# Redesigning a nanobody against a WYL domain-containing protein

The surface this nanobody covers on its target, a WYL domain-containing protein from Gammaproteobacteria, is made of loops flanked by stretches of strand and helix. It mixes charged groups with aromatic and aliphatic side chains. All structures and statements about binding here come from computation, and none from experiment.

Target sequence: MSGILHALKHKQRIDVGYASVSNPEFESRIISPHNLVFDGARWHVRAYCEKNRDFRDFVLTRFNGECEIEGPAKYDQQNDTLWQTQLVVSIEPDPRLTANKAKIIALDHQMHQQPNGHYKRNLKVRATLLLYLLKQLRVDSYQANPEAQQIILSPDCLASLQPYMP

Starting nanobody: QVQLVESGGGSVQAGGSLRLSCAASGVLSNVKQLGWFRQAPGKQREFVAAIDIDDGSTYYADSVKGRFTITRDNAKNTMYLQMDSLKPEDTAVYYCNARVALLRNVPFDYWGQGTQVTVSS

Numbering runs sequentially along each chain, without an antibody scheme. Initially, the nanobody's framework meets target Pro95 and Arg96, CDR1 reaches Arg96 and Tyr142, and CDR3 stretches from Asp94 past Tyr142 to Leu153, Leu158 and Met165. Each step changes the nanobody and is compared with the incumbent, the best design so far.

## Step 1: p.Phe108Val

With p.Phe108Val in CDR3, predicted affinity is essentially unchanged. Phenylalanine rests against target Leu153 and Leu158, whereas valine reaches only Leu158, and nanobody Arg99 gains contact with target Arg96. The aromatic ring appears dispensable, but the starting design remains the incumbent.

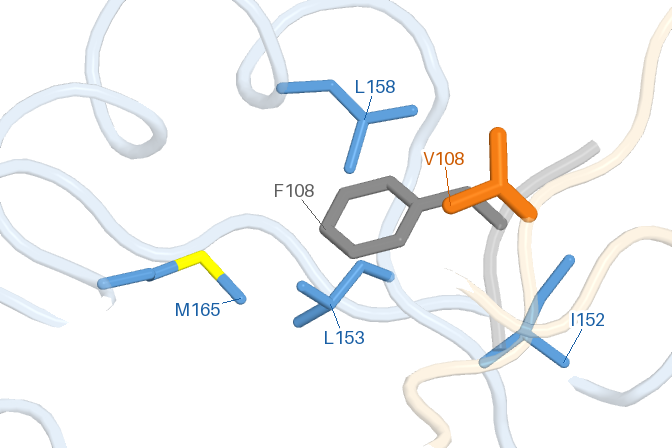
Position 108 in p.Phe108Val near target Leu153 and Leu158, with the old side chain gray, the new one orange and target residues blue. Dashes in these pictures mark polar contacts in a single prediction; the description keeps to bonds found in a majority of the models.

## Step 2: p.Lys32Met and p.Pro107Tyr

Together, p.Lys32Met and p.Pro107Tyr are predicted to weaken binding greatly. In the incumbent, CDR1 Lys32 lies against target Tyr142, while CDR3 Pro107 nestles among Ser141, Tyr142, Gln149 and Ile152. The variant cannot be placed reliably. Tyrosine may crowd the proline's site, though either change could be responsible.

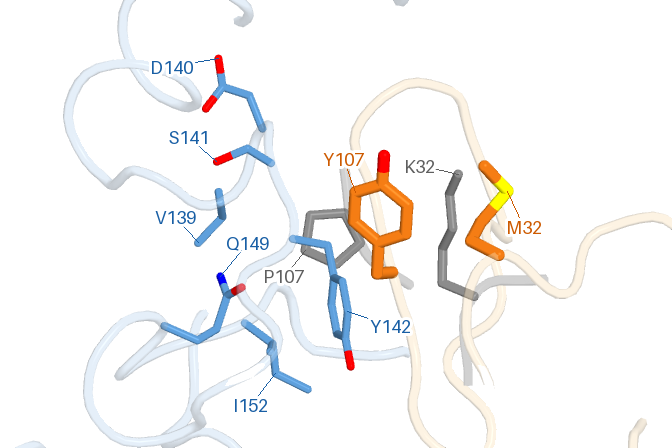
The changes p.Lys32Met and p.Pro107Tyr, with target Ser141, Tyr142, Gln149 and Ile152.

## Step 3: p.Pro107Val

With p.Pro107Val alone, predicted binding is weaker. No dependable pose replaces the proline's fit between target Tyr142 and Ile152. Valine is similar in size, so the loss may concern proline's ring, which restrains the backbone and could hold CDR3 in shape.

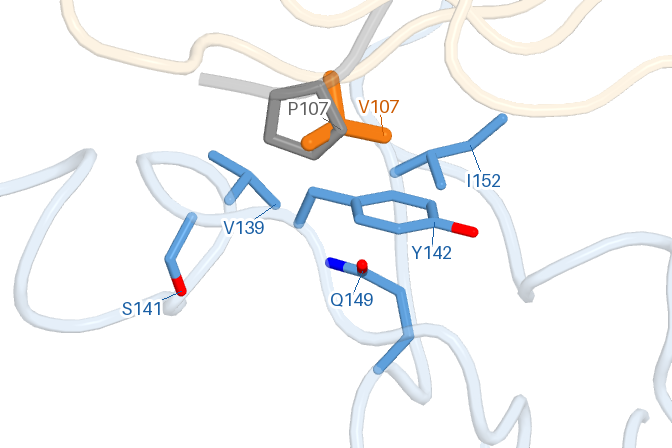
The change p.Pro107Val beside target Tyr142 and Ile152.

## Step 4: p.Gln33Met and p.Phe108Leu

Predicted affinity is lower for p.Gln33Met with p.Phe108Leu, and the pose is uncertain. CDR1 Gln33 hydrogen-bonds to target Arg96, a role methionine fills poorly. Since position 108 tolerates valine, the missing amide is the likelier cause, although the pairing leaves this unproven.

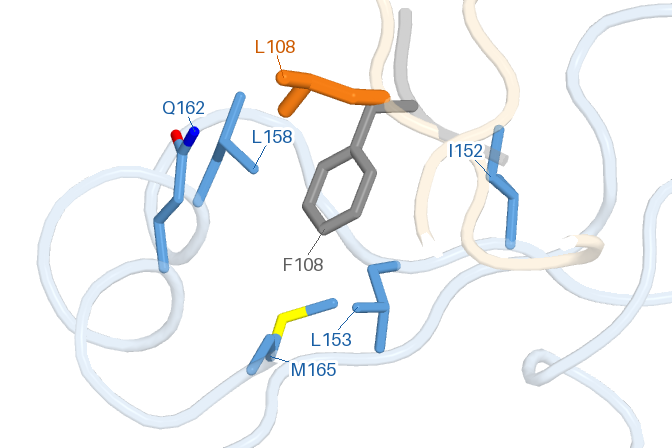
The change p.Phe108Leu, laid onto the incumbent's pose near target Leu153 and Leu158.

## Step 5: p.Leu102Phe and p.Arg104Lys

The CDR3 pair p.Leu102Phe and p.Arg104Lys leaves predicted binding about level. Leu102 only grazes target Leu158, while phenylalanine settles against both Leu158 and Gln162. Neither basic residue at 104 holds a lasting contact. The added contact brings no clear benefit, and the incumbent stays.

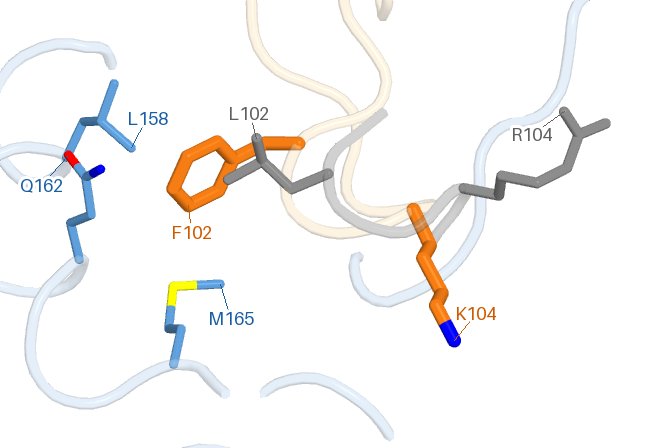
The changes p.Leu102Phe and p.Arg104Lys, with target Leu158, Gln162 and Met165.

## Step 6: p.Asp109Ile

The change p.Asp109Ile makes predicted binding much weaker, with no reliable pose. CDR3 Asp109 merely brushes target Pro95, Ile152 and Pro155, so its contacts do not explain the loss. It may instead support the loop's own conformation.

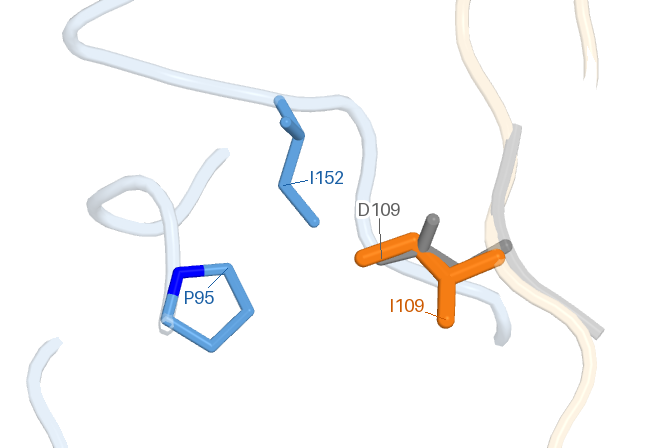
The change p.Asp109Ile near target Pro95 and Ile152.

## Step 7: p.Val106Arg

Predicted affinity is far lower with p.Val106Arg. CDR3 Val106 sits against target Asp140 and Met165. Arginine might seem a natural partner for the aspartate, yet the variant finds no convincing pose. The site probably suits nonpolar packing better than a long, charged side chain.

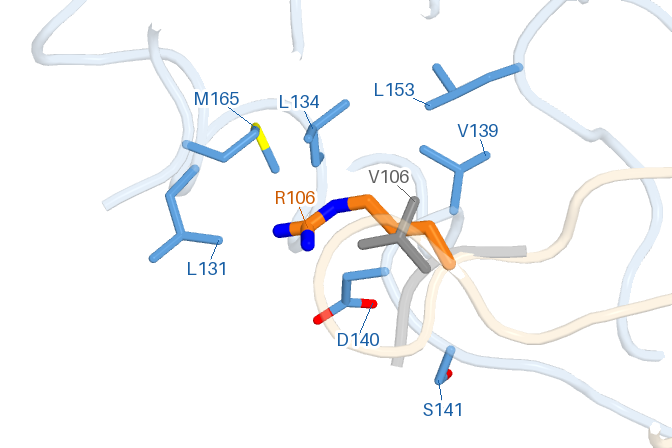
The change p.Val106Arg among target Val139, Asp140, Leu153 and Met165.

## Step 8: p.Asp52Val

In CDR2, p.Asp52Val is predicted to strengthen binding. Aspartate hardly reaches target Tyr142, whereas valine makes a nonpolar contact with Ala144. Nanobody Gln33 adds contact with target Arg96 and a hydrogen bond to the Ala144 backbone, and framework Gln44 bonds to the backbone of target Asn116, although nanobody Val106 loses target Met165. The gain may reflect closer seating against the Tyr142 loop. This variant becomes the incumbent.

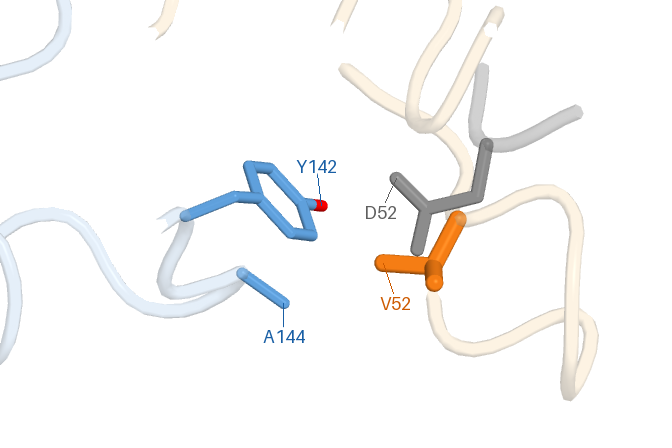
The change p.Asp52Val beside target Tyr142 and Ala144.

## Step 9: p.Val106Ile

With p.Val106Ile, predicted affinity is higher. The incumbent's valine rests on target Leu153, while isoleucine, one carbon larger, spans Asp140, Leu153 and Met165. Nanobody Pro107 gains contact with target Tyr142, though Gln33 gives up its recent additions. Fuller occupation of a mostly nonpolar site plausibly explains the result, and Ile106 joins Val52 in the incumbent.

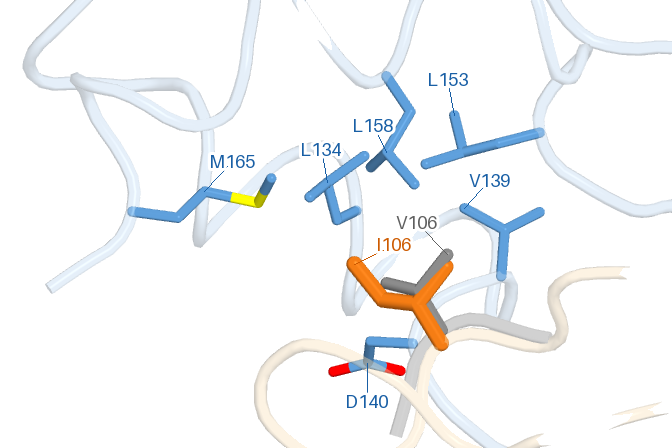
The change p.Val106Ile among target Asp140, Leu153 and Met165.

## Step 10: p.Ile106Lys

The change p.Ile106Lys is predicted to weaken binding sharply. Isoleucine's fit against target Asp140, Leu153 and Met165 gives way to an unresolved pose. As with arginine, the nearby aspartate apparently cannot repay the cost of placing a charge among nonpolar groups.

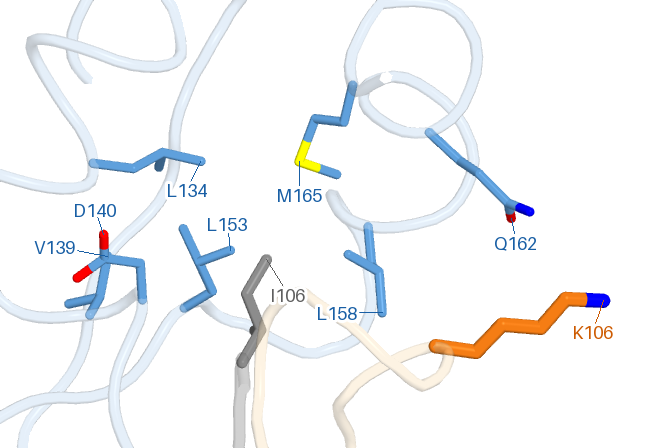
The change p.Ile106Lys, laid onto the incumbent's pose near target Asp140, Leu153 and Met165.

## Step 11: p.Gln33His and p.Arg99Lys

For p.Gln33His with p.Arg99Lys, predicted binding is far weaker, and placement is unreliable. Gln33 now hydrogen-bonds to target Arg96 and Tyr142. CDR3 Arg99 forms a salt bridge with target Asp94 and lies against Tyr142, despite the like charge of Arg96 nearby. Lysine keeps the charge but lacks the flat guanidinium group, and histidine repositions the hydrogen-bonding atoms. Either difference could matter.

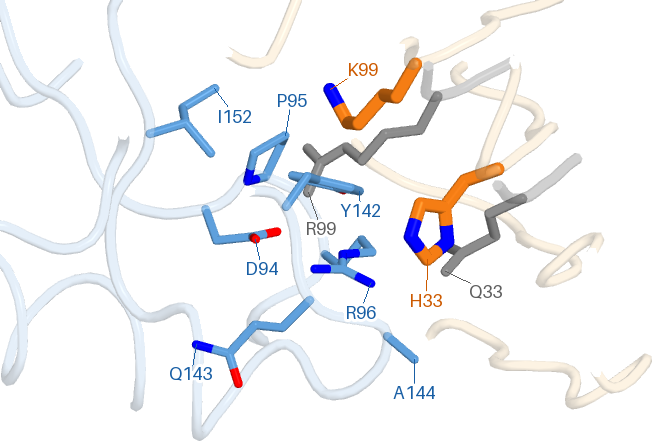
The changes p.Gln33His and p.Arg99Lys, with target Asp94, Arg96 and Tyr142.

## Step 12: p.Pro107Val

On the current incumbent, p.Pro107Val gives much lower predicted affinity. This time a pose is available: valine keeps target Tyr142 but loses Ser141. Nanobody Leu103 also leaves target Gln162, and Phe108 leaves Pro155. Such scattered losses suggest that proline organizes the surrounding loop.

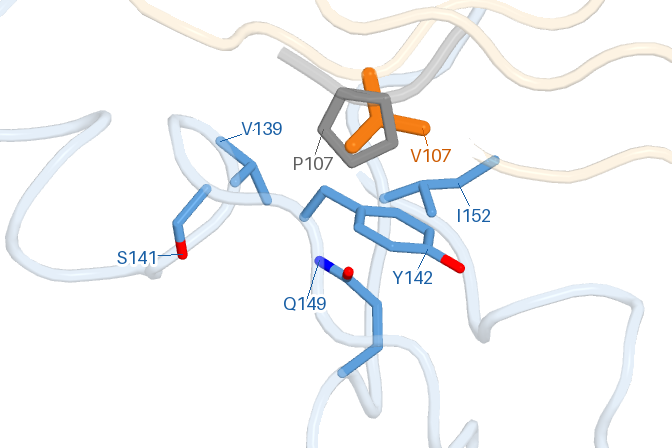
The change p.Pro107Val near target Ser141, Tyr142 and Gln149.

## Step 13: p.Pro107Ser

Predicted binding is much weaker with p.Pro107Ser, which yields no trustworthy pose. Serine offers less nonpolar surface to target Ser141 and Tyr142 and frees the backbone, again suggesting a need for proline's ring.

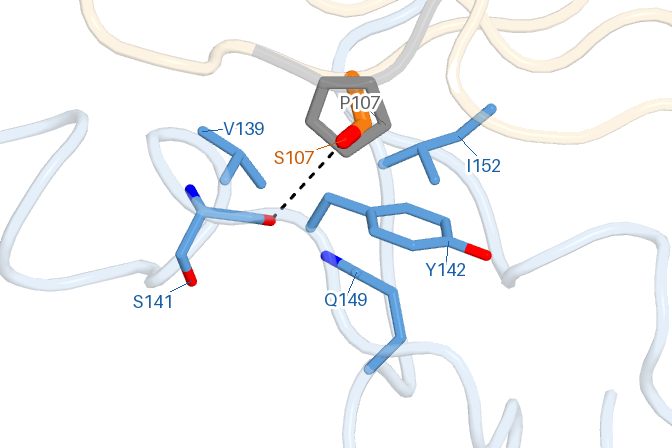
The change p.Pro107Ser near target Ser141, Tyr142 and Ile152.

## Step 14: p.Arg99His and p.Asn105Arg

Combining p.Arg99His and p.Asn105Arg is predicted to weaken binding severely, leaving the pose undetermined. Histidine, shorter and mostly neutral, is unlikely to preserve the salt bridge to target Asp94. CDR3 Asn105 makes a backbone-to-backbone hydrogen bond with target Tyr142, which a bulky arginine might disturb. The two effects cannot be separated.

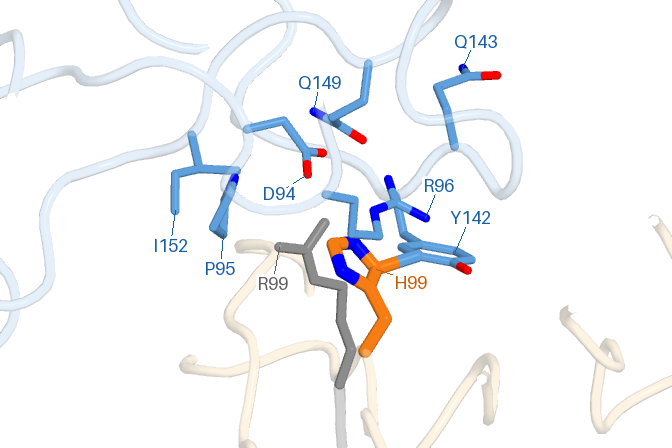
The change p.Arg99His, with target Asp94, Arg96 and Tyr142.

## Step 15: p.Val52Glu and p.Asn105Gly

With p.Val52Glu and p.Asn105Gly, predicted binding is stronger. Val52 by now only skims target Tyr142 and Ala144, whereas glutamate lies against Tyr142 and hydrogen-bonds to it, perhaps because it reaches farther than the original aspartate. Gly105 keeps the backbone bond to Tyr142 and adds one to target Ser141, possibly through its greater flexibility. Meanwhile, nanobody Leu103 loses target Gln162 and Pro107 loses Tyr142. Neither change can claim the gain alone, and both enter the incumbent.

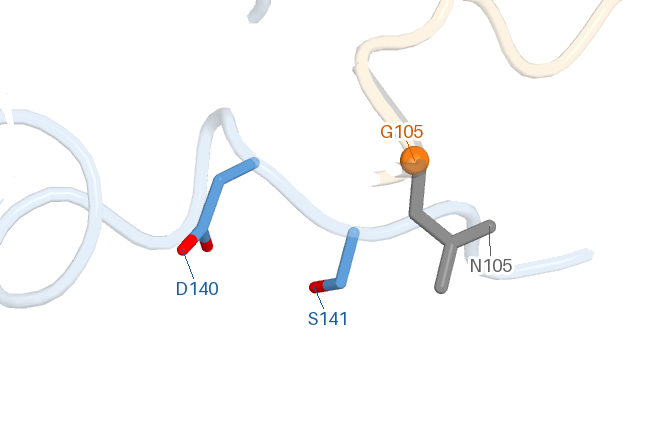
The change p.Asn105Gly beside target Asp140 and Ser141.

## Step 16: p.Gln33Met and p.Arg99Tyr

Predicted affinity is far lower for p.Gln33Met with p.Arg99Tyr, and no credible pose emerges. The pair removes both the amide that bonds to target Arg96, Tyr142 and the Ala144 backbone and the charge that pairs with Asp94. This polar network seems important, though the share of each position is unknown.

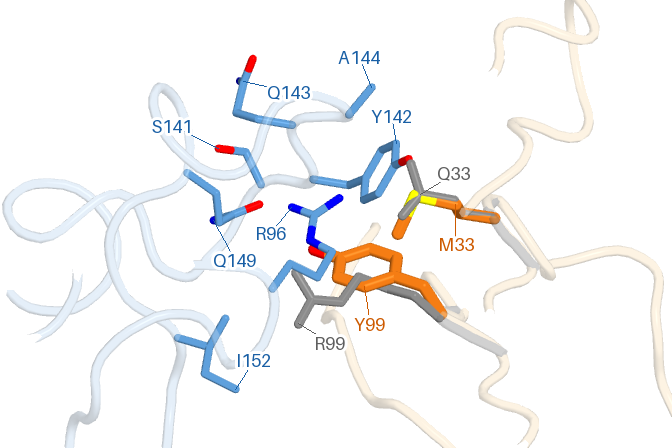
The changes p.Gln33Met and p.Arg99Tyr, laid onto the incumbent's pose near target Arg96, Tyr142 and Ala144.

## Step 17: p.Ile106Ala

The change p.Ile106Ala makes predicted binding far weaker. Alanine loses target Met165 and only skirts Val139, Asp140, Ser141 and Leu153. Nanobody Gly105 loses its bond to target Ser141, Gln44 switches its hydrogen bond from target Gly117 to His118, and Leu103 gains target Leu158 and Gln162. These shifts apparently fail to compensate for an underfilled site.

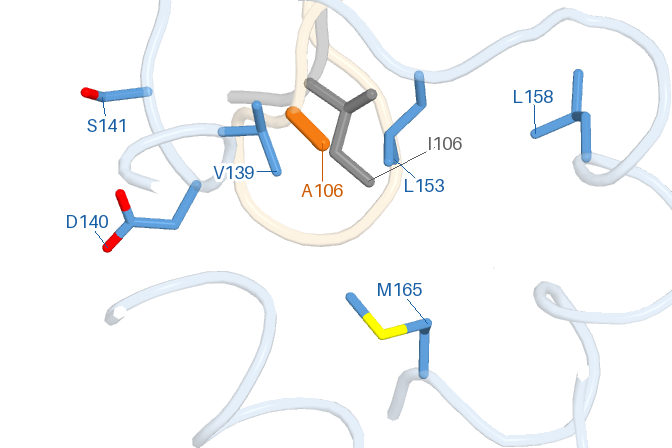
The change p.Ile106Ala among target Val139, Asp140, Leu153 and Met165.

## The resulting design

The best design is the incumbent from step 15, carrying p.Asp52Glu, p.Asn105Gly and p.Val106Ile relative to the start. Its predicted affinity is much higher than the starting nanobody's, and its interface is modelled with confidence.

Final nanobody: QVQLVESGGGSVQAGGSLRLSCAASGVLSNVKQLGWFRQAPGKQREFVAAIEIDDGSTYYADSVKGRFTITRDNAKNTMYLQMDSLKPEDTAVYYCNARVALLRGIPFDYWGQGTQVTVSS

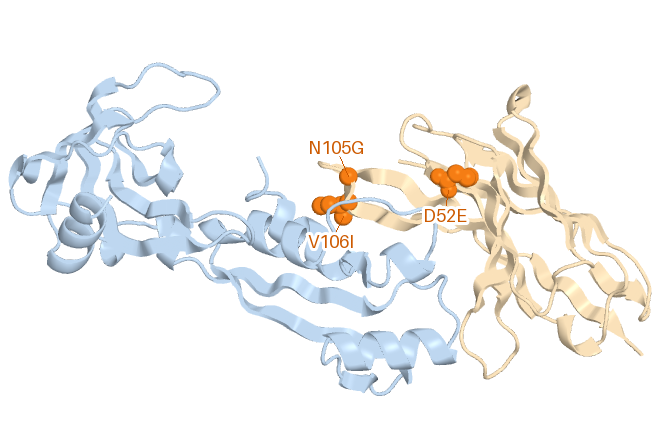
The final complex, with the target pale blue, the nanobody pale orange and the side chains that differ from the start as orange spheres.

## What this target asks of a binder

The predictions favor a CDR3 fitted closely to the target loop bearing Asp140, Ser141 and Tyr142. Nanobody position 106 wants a branched aliphatic side chain, with isoleucine the best tried for reaching target Leu153 and Met165. Position 107 wants proline. Glycine at 105, which allows backbone pairing, and glutamate at 52, which bonds to target Tyr142, are favored as a pair.

The predictions also support keeping Gln33 and Arg99 for the polar network around target Asp94, Arg96 and Tyr142, although neither is tested alone. Framework Phe37 and Phe47 cover target Arg96, but their importance is untested. Positions 102, 104 and 108 appear more forgiving.

The changes to avoid, on these predictions, are a positive charge or a very small side chain at 106, replacement of Pro107, and isoleucine in place of Asp109, despite how little that aspartate touches the target.